Designing an antibody Fv against a DUF1161 domain-containing protein

The target, a DUF1161 domain-containing protein: MKKLVLAAALLSLAGTTLAAGKPCEELKSEIAAKIDANGATHYSLEVVDKGAAADGKVVGSCEAGTKEIVYKRG

The starting Fv, with VH and VL each numbered sequentially: VH: QVQLVQSGAEVKKPGSSVKVSCKASGYTYSSPGLSWVRQAPGQGLEYLGYILPFLDVSNYNDKFKGRVTITADKSTSTAYMELSSLRSEDTAVYYCARNLKKTKGGGIAVWGQGTMVTVSS VL: DVVMTQSPLSLPVTLGQPASISCRSSQSLLDSDGDNLLYWFQQRPGQSPRRLIYKASNRDSGVPDRFSGSGSGTDFTLKISRVEAEDVGVYYCMQSLGEPDTFGQGTKLEIK

This is the structural model for those sequences.
């Protein structure tokens, strides 16, 4: 059991849940699995800072809106 | 098992728009990735665009920039392709085609029956 | 755009004889996983296209084993080992490595 981690995680979550939100690796994994199951084409997913996408489509927001997941075909 | 059934043939005047529907039917209720491809009489195949409905993502062939809009209604498993500012050279059969899942090779695979769109004055 | 060039564009074949169709891309179709994102379609007269081959060499379910695909990078081939009357139609290659998907011009296979 992770009781020590829970206490440290609660402090971290209190500090990071105000800013962090859903982890980007978790959201990226979920999106990839759905794409692969629903009609995959050659694509990439990239985690970028909010507003940093030059091309492609923003398909997710993570880390409390500080980062975005960008989808591209090809 | 999934079949794609498209709306019926249309005759349009230059400058108008056409909206072709494509309904996915069968045992799957997921919103599959769909591509739209056209074929002018006696000609080859030309890709128009792609939609992945669960992600609300559409990609378009820049050749049709601003004239093609691809949408989907997930509740009815129906996708739509709208082509505006029609010209006589837009006369073609318009196909929707399902992209298969990655474990089945991905990419365009299962085609609808096609919708003839005739543009004439 | 990736340009796909097929040859020949017209292919008269005697029943029972082999047929071979070439497709060449203007850039490599290998993705980072080592897959060639090259697809072959058959369009019989009056019908919608049907996918035969995915990722250069894999037959789709229900496609007869007389159809085979080969090649890598920029040069690809579709072969029919023994042409049958039902094989009449137009064959297209397509790449899906990059947006937009692009097709070859088509090869019309006829029985002579």
């Amino acid at each position: 059991m992770k009781k020590l981690v829970l206490a440290a995680a609660l402090l971290s979550l209190a500090g990071t849940t105000l800013a962090a939100g859903k982890p980007c690796e978790e959201l990226k994994s979920e999106i990839a699995a759905k794409i692969d199951a629903n009609g995959a084409t050659h694509y990439s997913l990239e985690v970028v800072d909010k507003g940093a996408a030059a091309d492609g489509k923003v398909v997710g927001s993570c880390e409390a809106g500080t980062k975005e997941i960008v989808y591209k075909r090809g | 098992q999934v079949q794609l059934v498209q709306s019926g043939a249309e005759v349009k005047k230059p400058g108008s728009s056409v909206k072709v529907s494509c309904k996915a039917s069968g045992y799957t209720y997921s919103s599959p990735g769909l591509s739209w491809v056209r074929q002018a009489p006696g000609q080859g195949l030309e890709y128009l665009g792609y939609i992945l409905p669960f992600l609300d993502v559409s990609n378009y062939n820049d050749k049709f920039k601003g004239r093609v809009t691809i949408t989907a209604d997930k509740s009815t498993s129906t996708a739509y392709m709208e082509l505006s500012s029609l010209r006589s050279e837009d006369t073609a059969v318009y196909y929707c085609a399902r992209n298969l899942k990655k474990t089945k090779g991905g990419g365009i695979a299962v085609w609808g029956q096609g919708t003839m769109v005739t543009v004439s004055s | 755009d990736v340009v796909m060039t097929q040859s020949p564009l017209s292919l008269p074949v005697t029943l029972g004889q082999p047929a071979s169709i070439s497709c060449r891309s203007s850039q490599s179709l290998l993705d980072s996983d080592g897959d060639n994102l090259l697809y072959w379609f058959q369009q019989r007269p009056g019908q919608s296209p049907r996918r035969l081959i995915y990722k250069a060499s894999n037959r789709d379910s229900g496609v007869p084993d007389r159809f085979s695909g080969s090649g890598s990078g920029t040069d690809f081939t579709l072969k029919i080992s023994r042409v049958e009357a039902e094989d009449v139609g137009v064959y297209y290659c397509m790449q899906s490595l990059g947006e937009p998907d692009t097709f070859g011009q088509g090869t019309k296979l006829e029985i002579k």

The structures and binding effects described here are plausible, but all were computed rather than measured.

1. When it came to VH L52R, G106D and G107R, predicted binding got far worse than that of the starting design. VH L52 had rested against the target's I35, VH G106 had grazed the target's A40, and VH G107 had made a backbone-to-backbone hydrogen bond with that same alanine. The variant could not be placed reliably on the target, so its contacts are unknown. Larger, charged side chains may have been a poor fit for these nonpolar neighbours, but no single substitution could be blamed. None was kept.

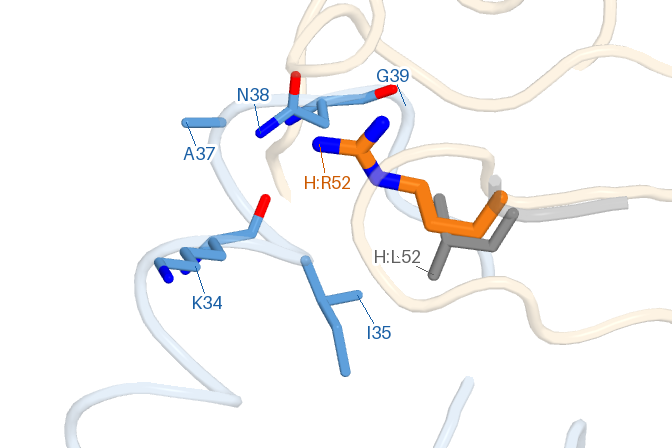
VH L52R, with the variant laid onto the earlier pose, showing the old side chain in gray, the new one in orange and target residues K34, I35, A37, N38 and G39 in blue. Throughout, dashed lines are the polar contacts of just the one model drawn; the text follows the consensus of the predictions, so the two can differ.

2. When VL D101M went into the binder, predicted affinity fell. This CDR-L3 aspartate had formed a salt bridge with the target's R73. No dependable bound structure emerged for the variant, but methionine has no negative charge to pair with an arginine, so losing the salt bridge was the likely cost. The aspartate stayed.

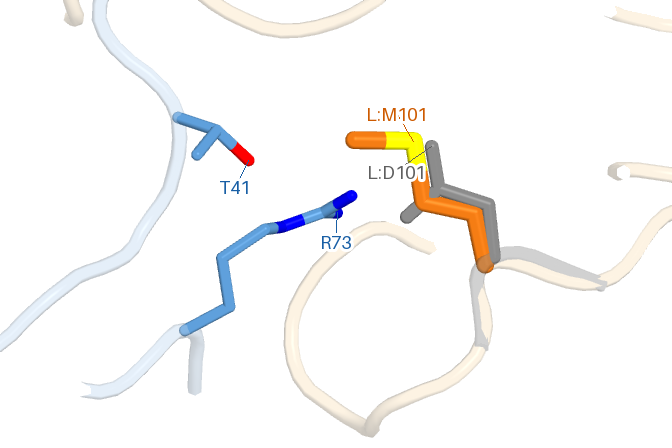
VL D101M beside target residues T41 and R73, with the variant laid onto the earlier pose.

3. Binding under VH S58N was predicted to be preserved. Although this position lies in CDR-H2, neither serine nor asparagine made a lasting contact with the target, which probably explains why exchanging one small polar side chain for another mattered so little. The starting design remained the best so far.

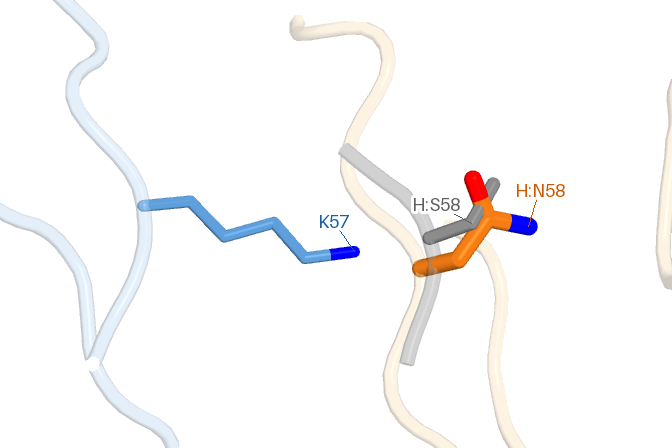
VH S58N, shown with the target's K57.

4. The modelled interaction of the variant with VH F54D, N99H and K101Q kept about the strength of the best design so far. VH F54 had lain against the target's helix at K34, I35 and N38, whereas aspartate reached only N38, to which it hydrogen-bonded. In CDR-H3, H99 stayed against the target's G39 and added a hydrogen bond to the backbone of its N38, while VH Q101 still met the target's A37. Elsewhere, VH Y50 gained a hydrogen bond to the target's Y71, but VH L52 and L55 lost touch with its I35 and I31, respectively. New polar contacts may have offset lost hydrophobic ones. The substitutions were not carried forward.

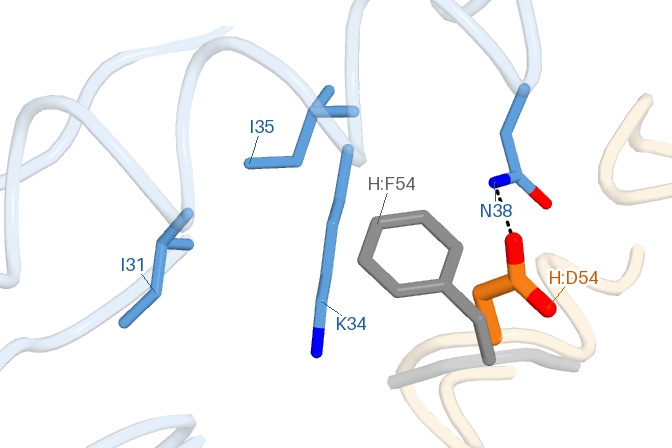
VH F54D beside target residues I31, K34, I35 and N38.

5. VH K101E, VH G107S and VL P100T together were expected to raise affinity. VH E101 leaned on the target's A37 as the lysine had, and VH S107 kept the backbone hydrogen bond with the target's A40. VL T100 brushed the target's R73, where proline had made no stable contact, while VL E99 lost its salt bridge to that arginine. These contacts do not explain the gain, and the credit could not be divided among the substitutions. All three were carried forward in the new best design so far.

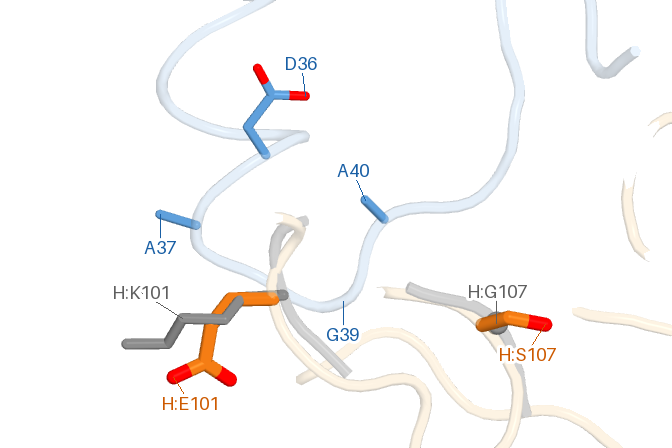
VH K101E and G107S with target residues D36, A37, G39 and A40.

6. The takeaway for VH L52N, VH S107L and VL L97N was that predicted binding deteriorated sharply. Beforehand, VH L52 had sat against the target's I35 and N38, VH S107 had paired with the backbone of its A40, and VL L97 had held its H42 through packing and a backbone hydrogen bond. The variant had no trustworthy placement on the target. Replacing the leucines with polar asparagines may have weakened packing, and a bulkier residue at VH 107 may have obstructed the close approach of the backbones. The variant was dropped.

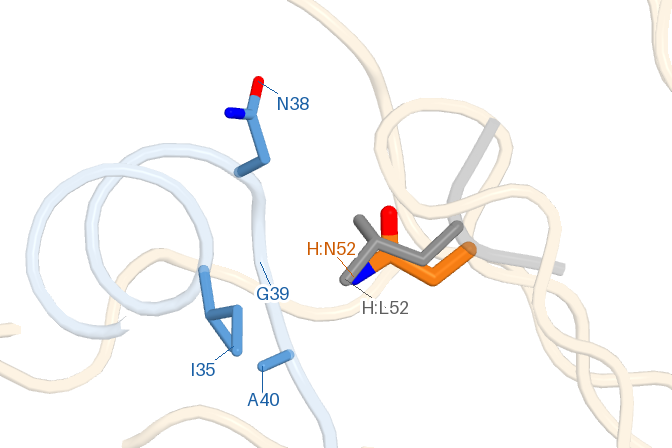
VH L52N with target residues I35, N38, G39 and A40.

7. As for VL L97F, computed binding stayed about where it was. Phenylalanine lay against the target's H42 just as leucine had, and the hydrogen bond to that histidine survived, as might be expected of a bond made by the binder's backbone. VL D31 also came into contact with the histidine. Either hydrophobic side chain seemed to serve at this CDR-L3 position, and leucine was retained.

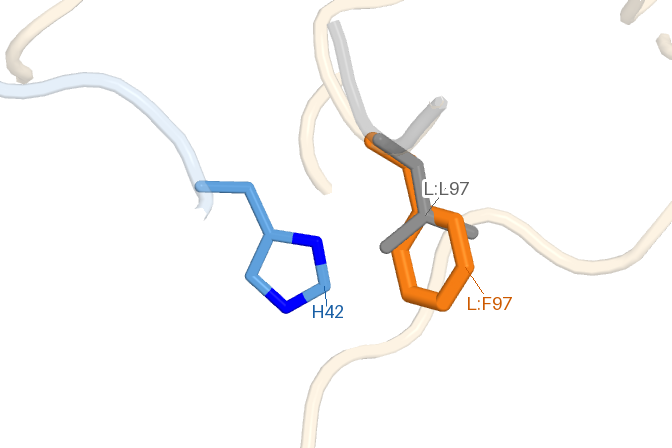
VL L97F next to the target's H42.

8. When VH N99L was put into the binder, predicted affinity rose. Both side chains sat against the target's G39. Glycine leaves its backbone exposed to close packing, and a nonpolar leucine may have covered that surface better than asparagine did. CDR-H2 also rearranged its contacts: VH Y50 traded a hydrogen bond to the backbone of the target's G39 for one to its Y71, and VH L52 left the target's I35 and met Y71 too. The benefit could therefore have been partly indirect. VH N99L was carried forward in the new best design so far.

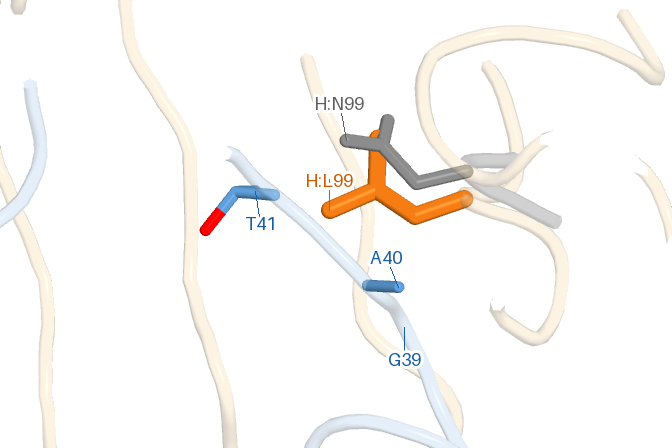
VH N99L with target residues G39, A40 and T41.

9. Predicted binding under VH L34F, VH V57I and VL L97F was impaired. VH 34, in CDR-H1, had no persistent target contact as either residue. VH I57 kept valine's contact with the target's Y71 and also reached its V59, and VL F97 still held the target's H42. Some contacts formed elsewhere, but the hydrogen bonds from VH S30 to the target's N38 and from VH Y47 to its R73 disappeared, as did the packing of VH L52 against its Y71. A larger residue at VH 34 might have displaced the neighbouring loops, though this variant did not isolate that effect. Nothing was kept.

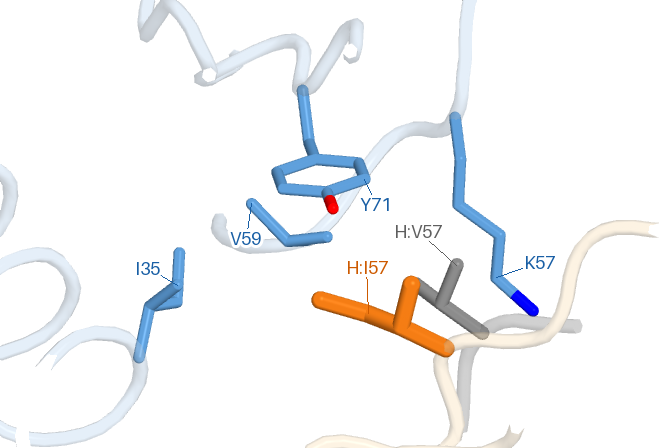
VH V57I among target residues I35, K57, V59 and Y71.

10. The modelled interaction of the variant with VH V57I alone roughly matched that of the best design so far. With its extra carbon, isoleucine touched the target's K57 and V59 as well as Y71. However, VH L55 lost its own contact with that tyrosine, and a backbone hydrogen bond to the target's K57 passed from VH D56 to VH S58. Contacts seemed to be redistributed with no net benefit, and valine stayed. Since VH V57I and VL L97F had each been neutral alone, the loss in variant 9 probably came from VH L34F or from the combination.

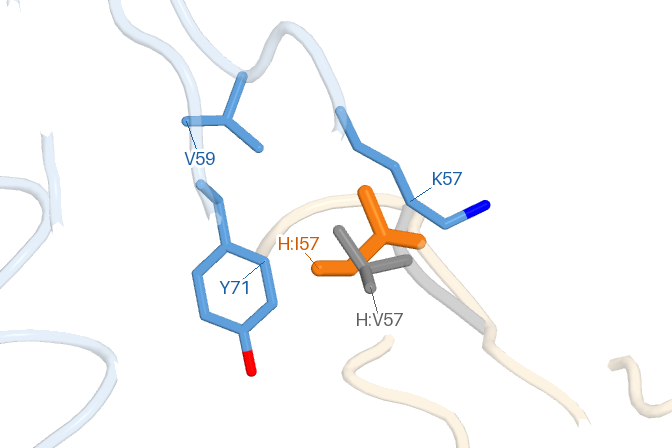
VH V57I with target residues K57, V59 and Y71.

11. VH L55M, VH S58T and VL L97F together were expected to lower affinity. VH L55 had nestled among the target's I31, I35, V59 and Y71, a hydrophobic patch spanning helix and strands, and methionine kept all of these but I31. VH T58, like the serine, made no lasting contact, and VL F97 preserved the contacts with the target's H42. The hydrogen bonds from VH S30 and Y47 were again lost. Branched leucine may fill the patch better than flexible methionine, although the other substitutions could have contributed. The best design so far was unchanged.

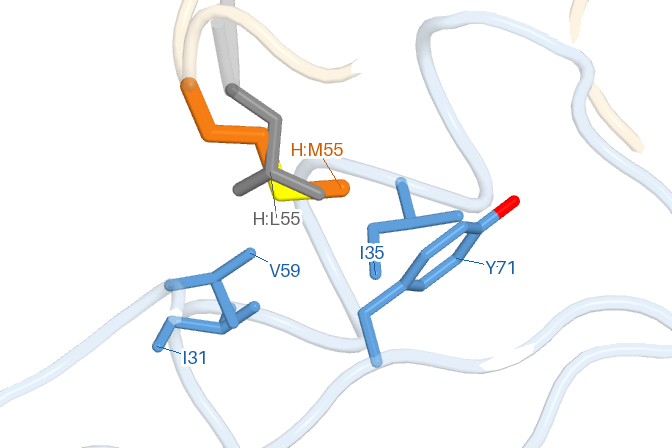
VH L55M among target residues I31, I35, V59 and Y71.

12. For VH S31D, L55M and S107G, the takeaway was that predicted binding deteriorated. VH D31 only skimmed the target's N38, where serine had made no stable contact, and neighbouring VH S30 lost its hydrogen bond to that asparagine. VH M55 once more missed the target's I31. Glycine at VH 107 paired with the backbone of the target's G39 instead of A40, and VH L100 lost its backbone bond to that alanine too. VL gained contacts with the target's T41, apparently without making up the difference. The result added to the suspicion of methionine without proving it responsible, and the variant was set aside.

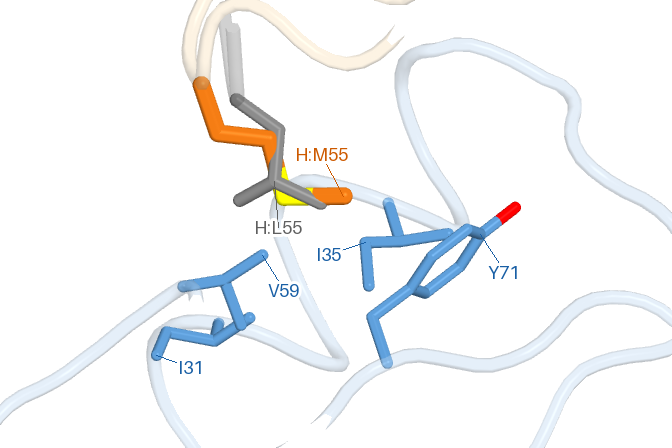
VH L55M in this variant, with target residues I31, I35, V59 and Y71.

13. When it came to VH K102R, VL S96K and VL L97N, predicted binding got far worse. The binder shifted on the target. VH K102 had lain against the target's D36 and bonded to its backbone, but arginine found no lasting partner. VL S96 had hydrogen-bonded to the target's R73, whereas lysine turned to its G39 and T41, and VL N97 kept only a glancing contact with its H42. A long, positive lysine beside the target's arginine could have forced the shift, but with both CDR3 loops altered the cause remained uncertain. None of these substitutions was adopted.

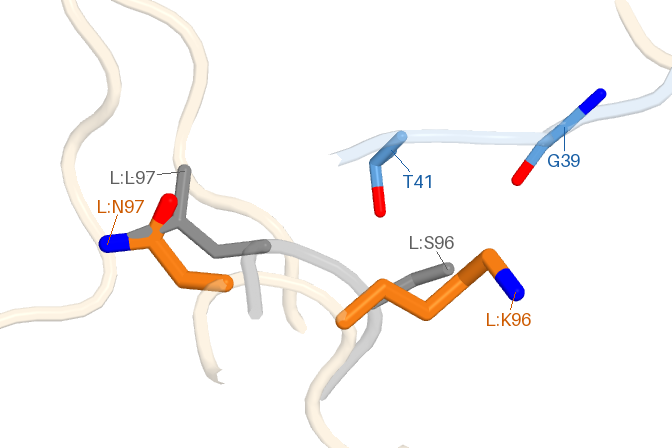
VL S96K and L97N near target residues G39 and T41, with the old binder laid onto the new pose.

14. With VL L37M in the binder, predicted affinity held. The CDR-L1 leucine had pressed against the target's H42, which methionine only grazed. Meanwhile, VL D31 came to rest on that histidine and VH K102 on the target's A40, perhaps compensating for the looser contact. Leucine stayed in place.

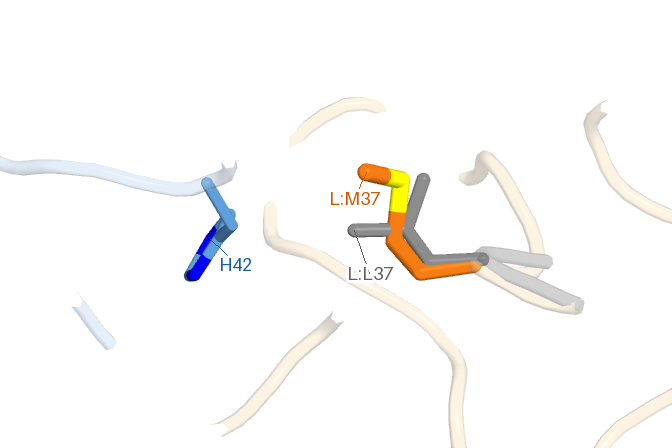
VL L37M next to the target's H42.

15. Binding under VH L52V, E101I and S107K was predicted to be severely impaired. The binder sat differently, and the shorter VH V52 scarcely reached the target's Y71. VH I101 gave up the target's A37 for a faint contact with G39, while VH K107 lost the backbone bond with the target's A40 and merely brushed its A37. VH L99 also came away from the target's G39. As in variants 1 and 6, a large residue at VH 107 arrived together with a replacement for VH L52, so either or both could have been responsible. The variant was discarded.

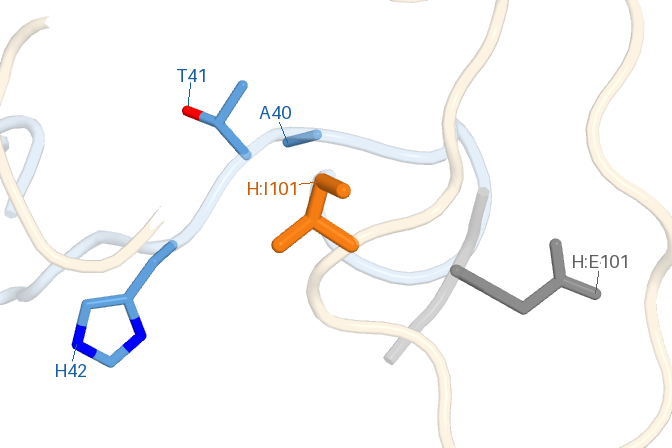
VH E101I near target residues A40, T41 and H42, with the old binder laid onto the new pose.

The best design overall was variant 8, which carried VH N99L, K101E and G107S together with VL P100T. It was predicted to bind far better than the starting design, and its interface was modelled with confidence.

Its sequence: VH: QVQLVQSGAEVKKPGSSVKVSCKASGYTYSSPGLSWVRQAPGQGLEYLGYILPFLDVSNYNDKFKGRVTITADKSTSTAYMELSSLRSEDTAVYYCARLLEKTKGGSIAVWGQGTMVTVSS VL: DVVMTQSPLSLPVTLGQPASISCRSSQSLLDSDGDNLLYWFQQRPGQSPRRLIYKASNRDSGVPDRFSGSGSGTDFTLKISRVEAEDVGVYYCMQSLGETDTFGQGTKLEIK

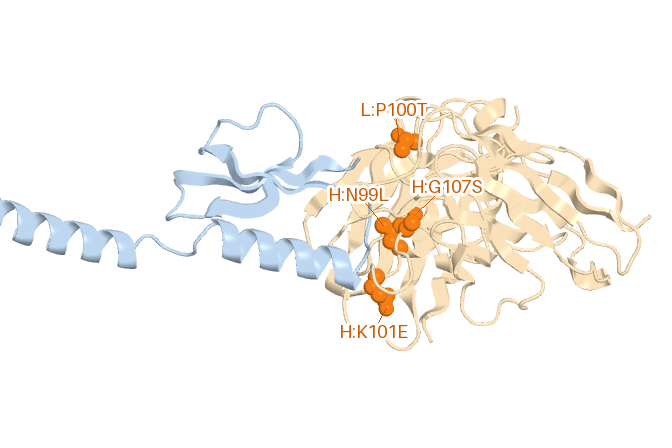
The whole final complex, with the target in pale blue, the binder in pale orange and the side chains that differ from the start as orange spheres.

Against this target, the predictions favor a binder that covers the patch formed by the target's I31, I35, V59 and Y71 with hydrophobic CDR-H2 side chains. Leucine appeared best at VH 52 and 55, although neither position was changed alone. VH 57 accepted valine or isoleucine, and VH Y50 supplied a hydrogen bond to the target's Y71. VH F54 covered the target's helix, but aspartate was tolerated there alongside other substitutions.

Along the target's stretch from D36 to H42, the predictions favor close backbone pairing, made by VH G33, L100, K102 and S107, with a further hydrogen bond from VH S30 to the target's N38. Leucine was preferred to asparagine at VH 99, over the target's G39. VH E101, VH S107 and VL T100 were supported only as a set. The target's H42 suited hydrophobic neighbours: leucine or phenylalanine at VL 97, and leucine or methionine at VL 37. Its R73 called for a negative charge at VL 101, backed by hydroxyl groups from VL S96 and VH Y47.

The clearest thing to avoid is losing the VL D101 salt bridge. On the less direct evidence of combined substitutions, the predictions also disfavor bulky residues at VH 107, replacing VH L52, methionine at VH 55, phenylalanine at VH 34, lysine at VL 96 and asparagine at VL 97.